Tuning a nanobody against an archaeal PRC-barrel protein

The surface this nanobody covered was mostly loop, with a short polar stretch beside a patch of hydrophobic side chains. It belonged to an archaeal PRC-barrel domain-containing protein. All structures and binding effects described here were computed, not measured in a laboratory.

Target sequence: MDKEQVRMAIFGREILGNVVVDRTGAVMGSLIDLSFDLNTGLISELLVEVEAGLDPSALPFEHAGRSVKIPGTAVARIAENIHLNV

Starting nanobody: QVQLVESGGGLVQAGGSLRLSCAASRRLSDFASMAWFRQAPGKEREFVAKIFIVNDKTTYGDSVKGRFTISRDKGKNTVYLQMDSLKPEDTAVYYCAARLSLAGTLSPSSFDYWGQGTQVTVSS

In silico complex, binder last:
């Protein structure tokens, strides 16, 4: 990769509210929060407010109200959007 | 190019069992979910069962809960519908369907690819 302005890390506050999209680019919702595994420090889950018009219970993830918990392992990359590998 | 081919349909007596198969021409991991629908003569296509490929989470239509099981083999491009305790009301053409996106409804219009269907007839 070229040495041009490629960010390798980001602060959590910077990505709160960012759009989450699935592998096809379809909008899932927006990021509310992150959880971390206390043993490893790795992101455990993304808390996502599901896009208006979508039913949280129709997704494969655990939900509470309008929010779903997406496993951190489902994240493919974080850029302007948070891209899922699913 | 996606092709879905159903098999395993046939004639069965009420109370009997049948297992349908749906072979996909692509890896199942290319889809977010796969589903079975059915259509009896003069009726709309009805949702039967869905499986999410990411974690094998399943959803069932109310009329088949507890009697039908959707599943797949890991490592094969095949989805199954095990149908037990069959009733004459289950008589229909059964269709396999696939959806690319995670989000969607249980409406037929929410699915991107369809098989040609296999006939299931349940006699009294």
């Amino acid at each position: 990769m070229d040495k041009e302005q490629v960010r390798m890390a980001i602060f959590g506050r910077e990505i709160l509210g960012n759009v989450v999209v699935d592998r096809t680019g379809a909008v899932m919702g927006s990021l509310i929060d992150l959880s971390f595994d206390l043993n490893t420090g790795l992101i455990s889950e993304l808390l996502v407010e599901v896009e208006a018009g979508l039913d949280p219970s129709a997704l494969p993830f655990e939900h509470a109200g309008r929010s779903v918990k997406i496993p951190g392992t489902a994240v493919a990359r974080i850029a302007e959007n948070i891209h899922l590998n699913v | 190019q996606v092709q879905l081919v159903e098999s395993g349909g046939g004639l069965v007596q009420a109370g009997g069992s049948l297992r349908l198969s749906c072979a996909a021409s692509r890896r199942l991991s290319d889809f977010a979910s796969m589903a079975w629908f059915r259509q009896a003569p003069g009726k709309e296509r009805e949702f039967v069962a869905k499986i999410f490929i990411v974690n094998d989470k399943t959803t069932y239509g109310d009329s088949v809960k507890g009697r039908f099981t959707i599943s797949r083999d890991k490592g094969k491009n095949t989805v199954y519908l095990q149908m037990d305790s069959l009733k004459p009301e289950d008589t229909a053409v059964y269709y396999c369907a696939a959806r690319l996106s995670l989000a969607g409804t249980l409406s037929p219009s929410s699915f991107d690819y369809w098989g040609q269907g296999t006939q299931v007839t349940v006699s009294s």

Residues are numbered sequentially along each chain, not by an antibody scheme. In the starting model, Ser29 in the nanobody's first binding loop, CDR1, hydrogen-bonded to the target's Arg23. From CDR2, Phe52, Val54, Asn55 and Lys57 gathered around the target's Pro60. In CDR3, Ser101 bonded to the target's Thr24, while Leu102 and Ala103 met the hydrophobic patch. Each variant made one swap in the best nanobody so far, called the reference.

With N55I in place, the nanobody was predicted to underperform the reference. Asn55 had hydrogen-bonded to the backbone of the target's Pro60. Isoleucine, whose side chain cannot do that, rested against the target's Pro60, Phe61 and Val86. The nanobody's Val54 also lost contact with Pro60, and its Leu102 with Val86, so the new packing may have come at its neighbours' expense.

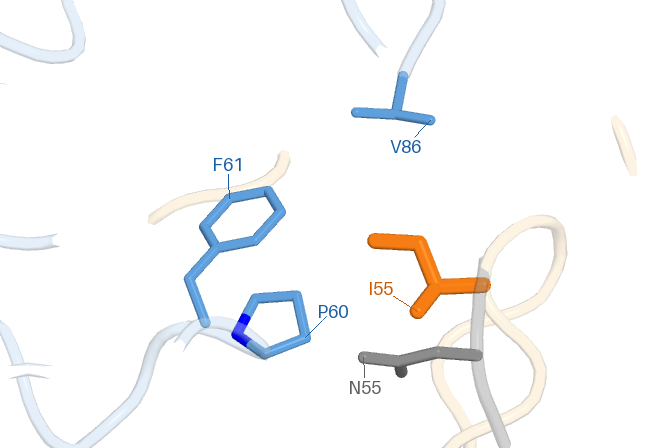
N55I beside the target's Pro60, Phe61 and Val86, with the old side chain gray, the new one orange and target residues blue. Dashes in these pictures mark polar contacts in a single prediction; the description keeps to bonds found in a majority of the models.

Relative to the reference, L102R made the nanobody a far poorer predicted binder. Leu102 had nestled among the target's Asp22, Met28, Pro60, Phe61 and Val86, with a backbone hydrogen bond to Asp22. The arginine variant could not be placed reliably, plausibly because a long, charged side chain suits such a greasy site poorly.

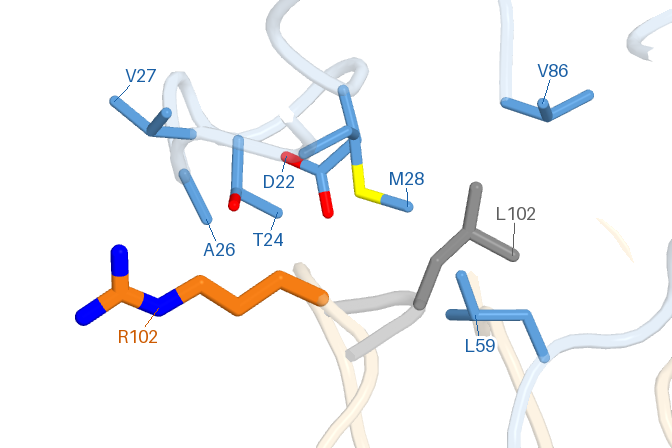
L102R laid onto the earlier design's pose, near target residues including Asp22, Met28 and Val86.

Predicted affinity following S29G turned out about the same. This CDR1 position bonded to the target's Arg23 through its backbone, and glycine kept that bond. The serine side chain seemed to add little, but with nothing gained, the reference stood.

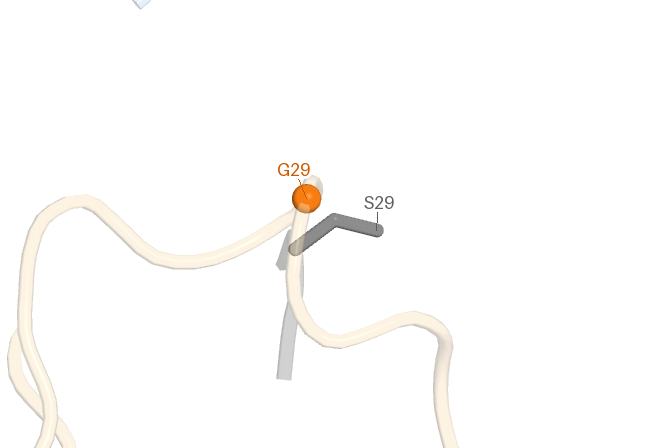
S29G, with no target residue close enough to be drawn.

Grafting S29R onto the reference left its modelled grip essentially unchanged. The backbone bond to the target's Arg23 survived again, and the long arginine found no new partner. Ser29 stayed.

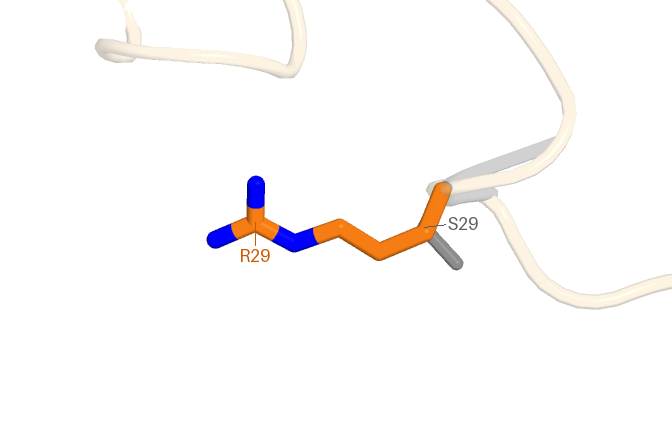
S29R, with no target residue near enough to show.

With F52L in place, the nanobody was expected to fall far short of the reference. The Phe52 ring in CDR2 had lain against the target's Leu59 and Pro60, whereas leucine gave no trustworthy binding arrangement. Aromatic faces pair well with proline rings, and a smaller, branched side chain probably could not offer the same support.

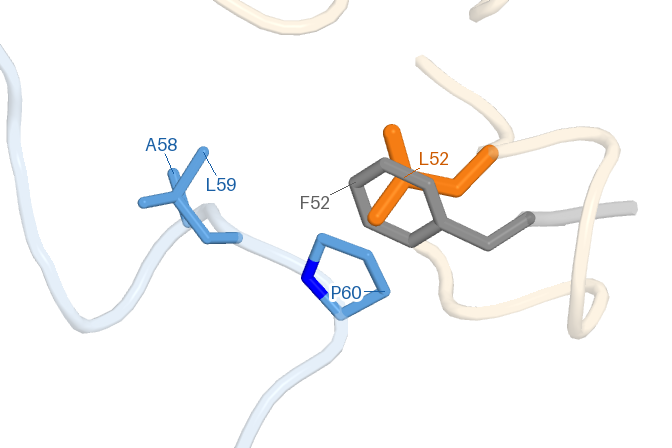
F52L beside the target's Ala58, Leu59 and Pro60.

Compared with the reference, F52M made a poorer binder in the predictions. Methionine still reached the target's Pro60 but lost Leu59. Elsewhere, the nanobody's Lys57 gained a hydrogen bond to the backbone of the target's Ser57, while its Ser101 lost the bond to the target's Thr24. A flexible hydrophobic chain seemed only a partial substitute for a ring.

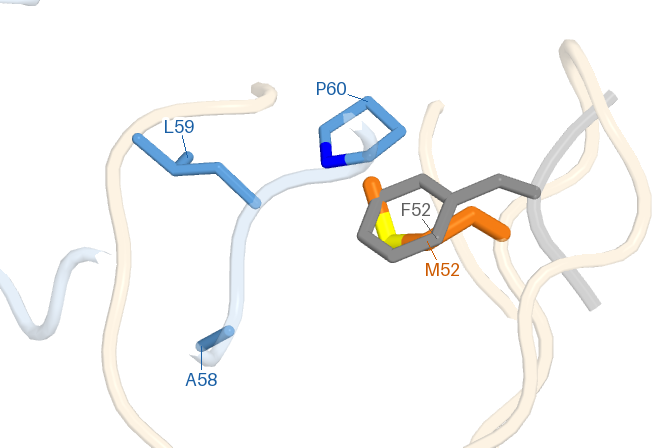
F52M with the target's Ala58, Leu59 and Pro60.

Computed affinity following L102G came out far lower. Glycine removed the side chain that had sat against the target's Met28, Pro60, Phe61 and Val86, and the nanobody's placement became uncertain. Glycine could in principle still make the backbone bond to the target's Asp22, so the missing hydrophobic bulk was the likelier cause, perhaps along with a floppier loop.

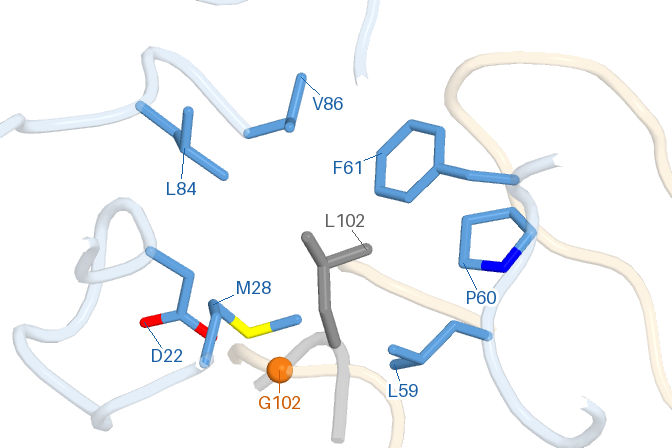
L102G laid onto the earlier design's pose, among target residues including Met28, Pro60, Phe61 and Val86.

Grafting F52W onto the reference improved its predicted grip. Tryptophan met the target's Leu59 and Pro60 just as phenylalanine had, but with a broader aromatic face that may have covered them better. In CDR3, Ser101 also switched its hydrogen bond from the target's Thr24 to Asp22, which may have contributed. This variant became the reference.

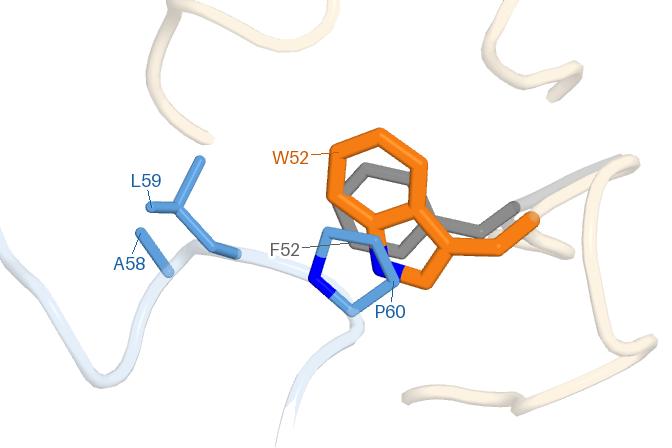
F52W next to the target's Ala58, Leu59 and Pro60.

With S101Y in place, the modelled nanobody bound far less well than the new reference. The small Ser101 hydroxyl had bonded to the target's Asp22, and with tyrosine no dependable complex emerged. Tyrosine also has a hydroxyl, but carries it at the end of a bulky ring, probably too far out to do the same job.

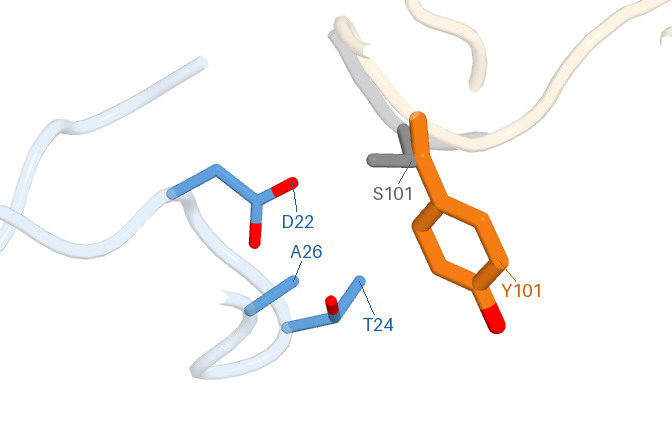
S101Y beside the target's Asp22, Thr24 and Ala26.

Relative to the reference, L102Y produced a much weaker predicted binder. Leucine's fit among the target's Met28, Phe61 and their neighbours gave way to a model too uncertain to read contacts from. Taken with arginine and glycine, tyrosine suggested that this site was selective for both size and nonpolar character.

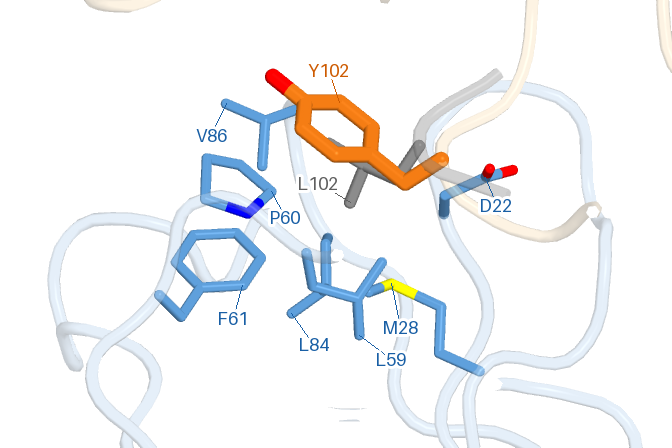
L102Y among target residues including Asp22, Met28, Phe61 and Val86.

Expected affinity following S101A was far lower. Alanine, essentially serine without its hydroxyl, lost the hydrogen bond to the target's Asp22 and only grazed that residue and Thr24. Crowding could hardly explain this result, so the position appeared to need a hydrogen-bond donor as well as a small side chain.

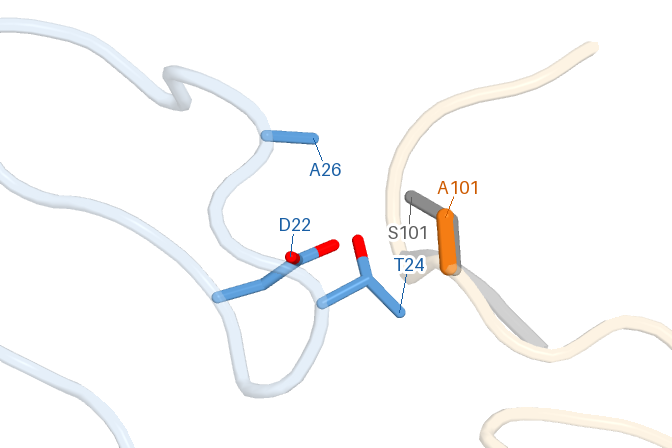
S101A with the target's Asp22, Thr24 and Ala26.

Adding A103V to the reference tightened its computed hold on the target. In the reference, Ala103 of CDR3 only brushed the target's Asp22, Ala26, Met28 and Leu54. Valine settled against Ala26 and Leu54, its extra methyl groups apparently filling space that alanine had left open. The swap was carried forward alongside F52W.

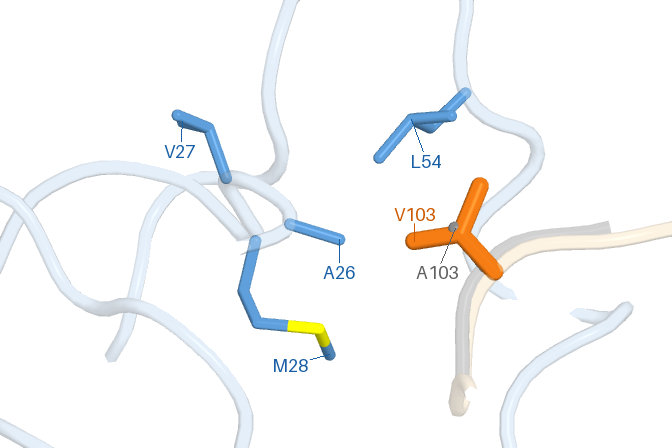
A103V beside the target's Ala26, Val27, Met28 and Leu54.

With N55Q in place, the nanobody was predicted to outbind the reference. Glutamine kept the amide of Asn55 on a longer chain, and it leaned on the target's Pro60 instead of bonding to its backbone. The nanobody's Val54 also lost contact with that proline. These contacts did not explain the gain. N55Q joined F52W and A103V in the reference.

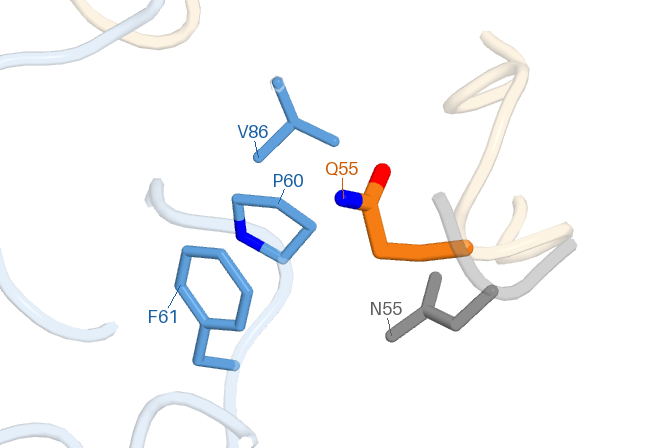
N55Q near the target's Pro60, Phe61 and Val86.

Against that reference, K57L gave a roughly equivalent predicted binder. Lys57 in CDR2, originally bonded to the backbone of the target's Leu59, by now bonded to the backbone of Pro60 and lay against that residue. Leucine kept the packing without the bond, suggesting that the bond added little or that nonpolar contact made up for it. Lysine was retained.

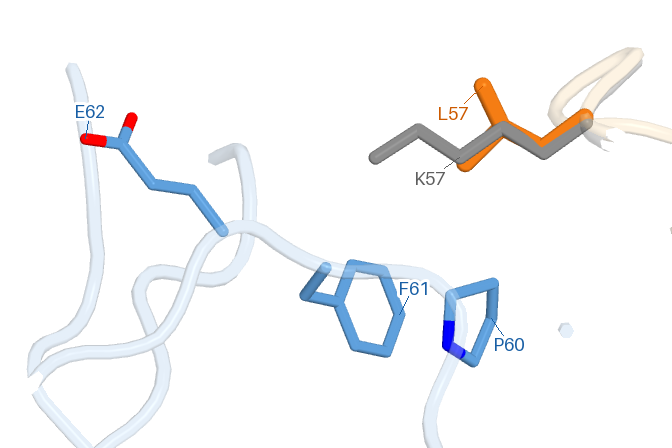
K57L beside the target's Pro60, Phe61 and Glu62.

Modelled affinity following W52H turned out lower. Trp52 had spanned the target's Leu59 and Pro60, but histidine, like methionine earlier, kept only Pro60. Its ring is smaller and more polar, so aromatic character alone seemed insufficient without a broad nonpolar face.

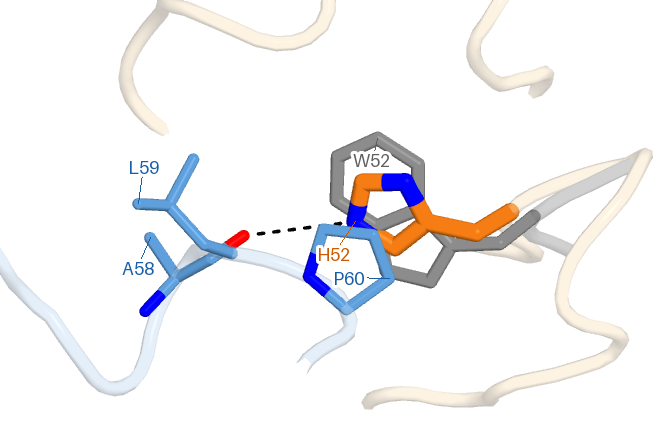
W52H with the target's Ala58, Leu59 and Pro60.

Grafting L100M onto the reference made little difference to its predicted grip. At this CDR3 position, leucine and methionine alike only skimmed the target's Thr24. Exchanging similar hydrophobic side chains at the rim probably changed little for the target, and Leu100 stayed.

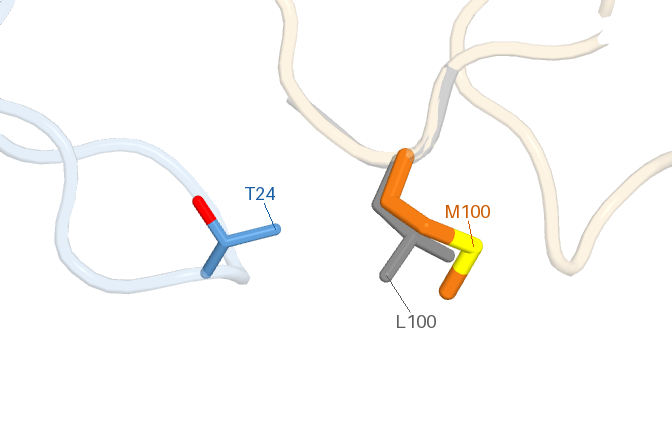
L100M near the target's Thr24.

With Q55Y in place, the nanobody was expected to bind less well than the reference. Tyrosine kept glutamine's contact with the target's Pro60 and added Phe61, so the contacts offered no clear reason for the loss. As with isoleucine, a more hydrophobic side chain here touched more of the target without helping.

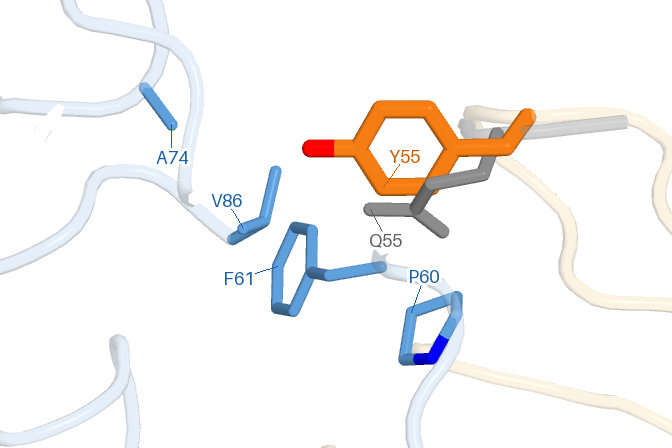
Q55Y with the target's Pro60, Phe61, Ala74 and Val86.

The best design overall carried F52W, N55Q and A103V. It was predicted to bind far better than the starting nanobody, and its interface was modelled with confidence.

Final nanobody: QVQLVESGGGLVQAGGSLRLSCAASRRLSDFASMAWFRQAPGKEREFVAKIWIVQDKTTYGDSVKGRFTISRDKGKNTVYLQMDSLKPEDTAVYYCAARLSLVGTLSPSSFDYWGQGTQVTVSS

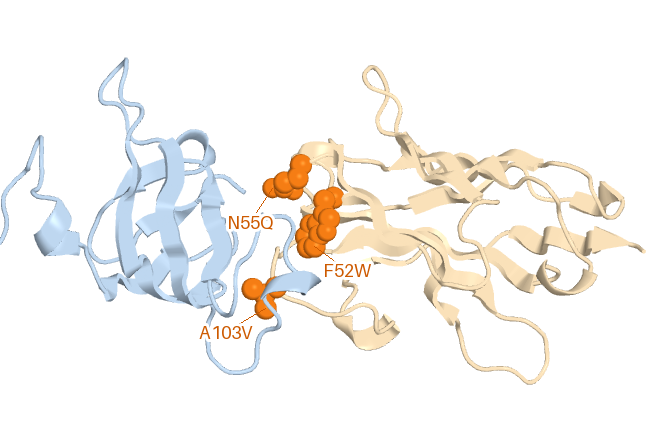
The whole final complex, with the target pale blue, the nanobody pale orange and the side chains changed by F52W, N55Q and A103V as orange spheres.

For this target, the predictions favored a closely fitted CDR3. That meant a small hydrogen-bond donor, serine, at position 101 facing the target's Asp22, and leucine at 102 against the target's Met28, Pro60, Phe61 and Val86. At 103, valine supplied modest hydrophobic bulk against the target's Ala26 and Leu54. In CDR2, they favored a broad aromatic ring at 52, ideally tryptophan, across the target's Leu59 and Pro60, and an amide at 55, with glutamine ahead of asparagine.

The nanobody's positions 29, 57 and 100 tolerated the swaps tried, and CDR1 held the target's Arg23 through backbone bonds from Ser29 and Asp30. The changes to avoid, by these predictions, were removing the hydroxyl or adding a ring at 101, putting a charge, a ring or glycine at 102, shrinking the side chain at 52, and trading the amide at 55 for hydrophobic bulk.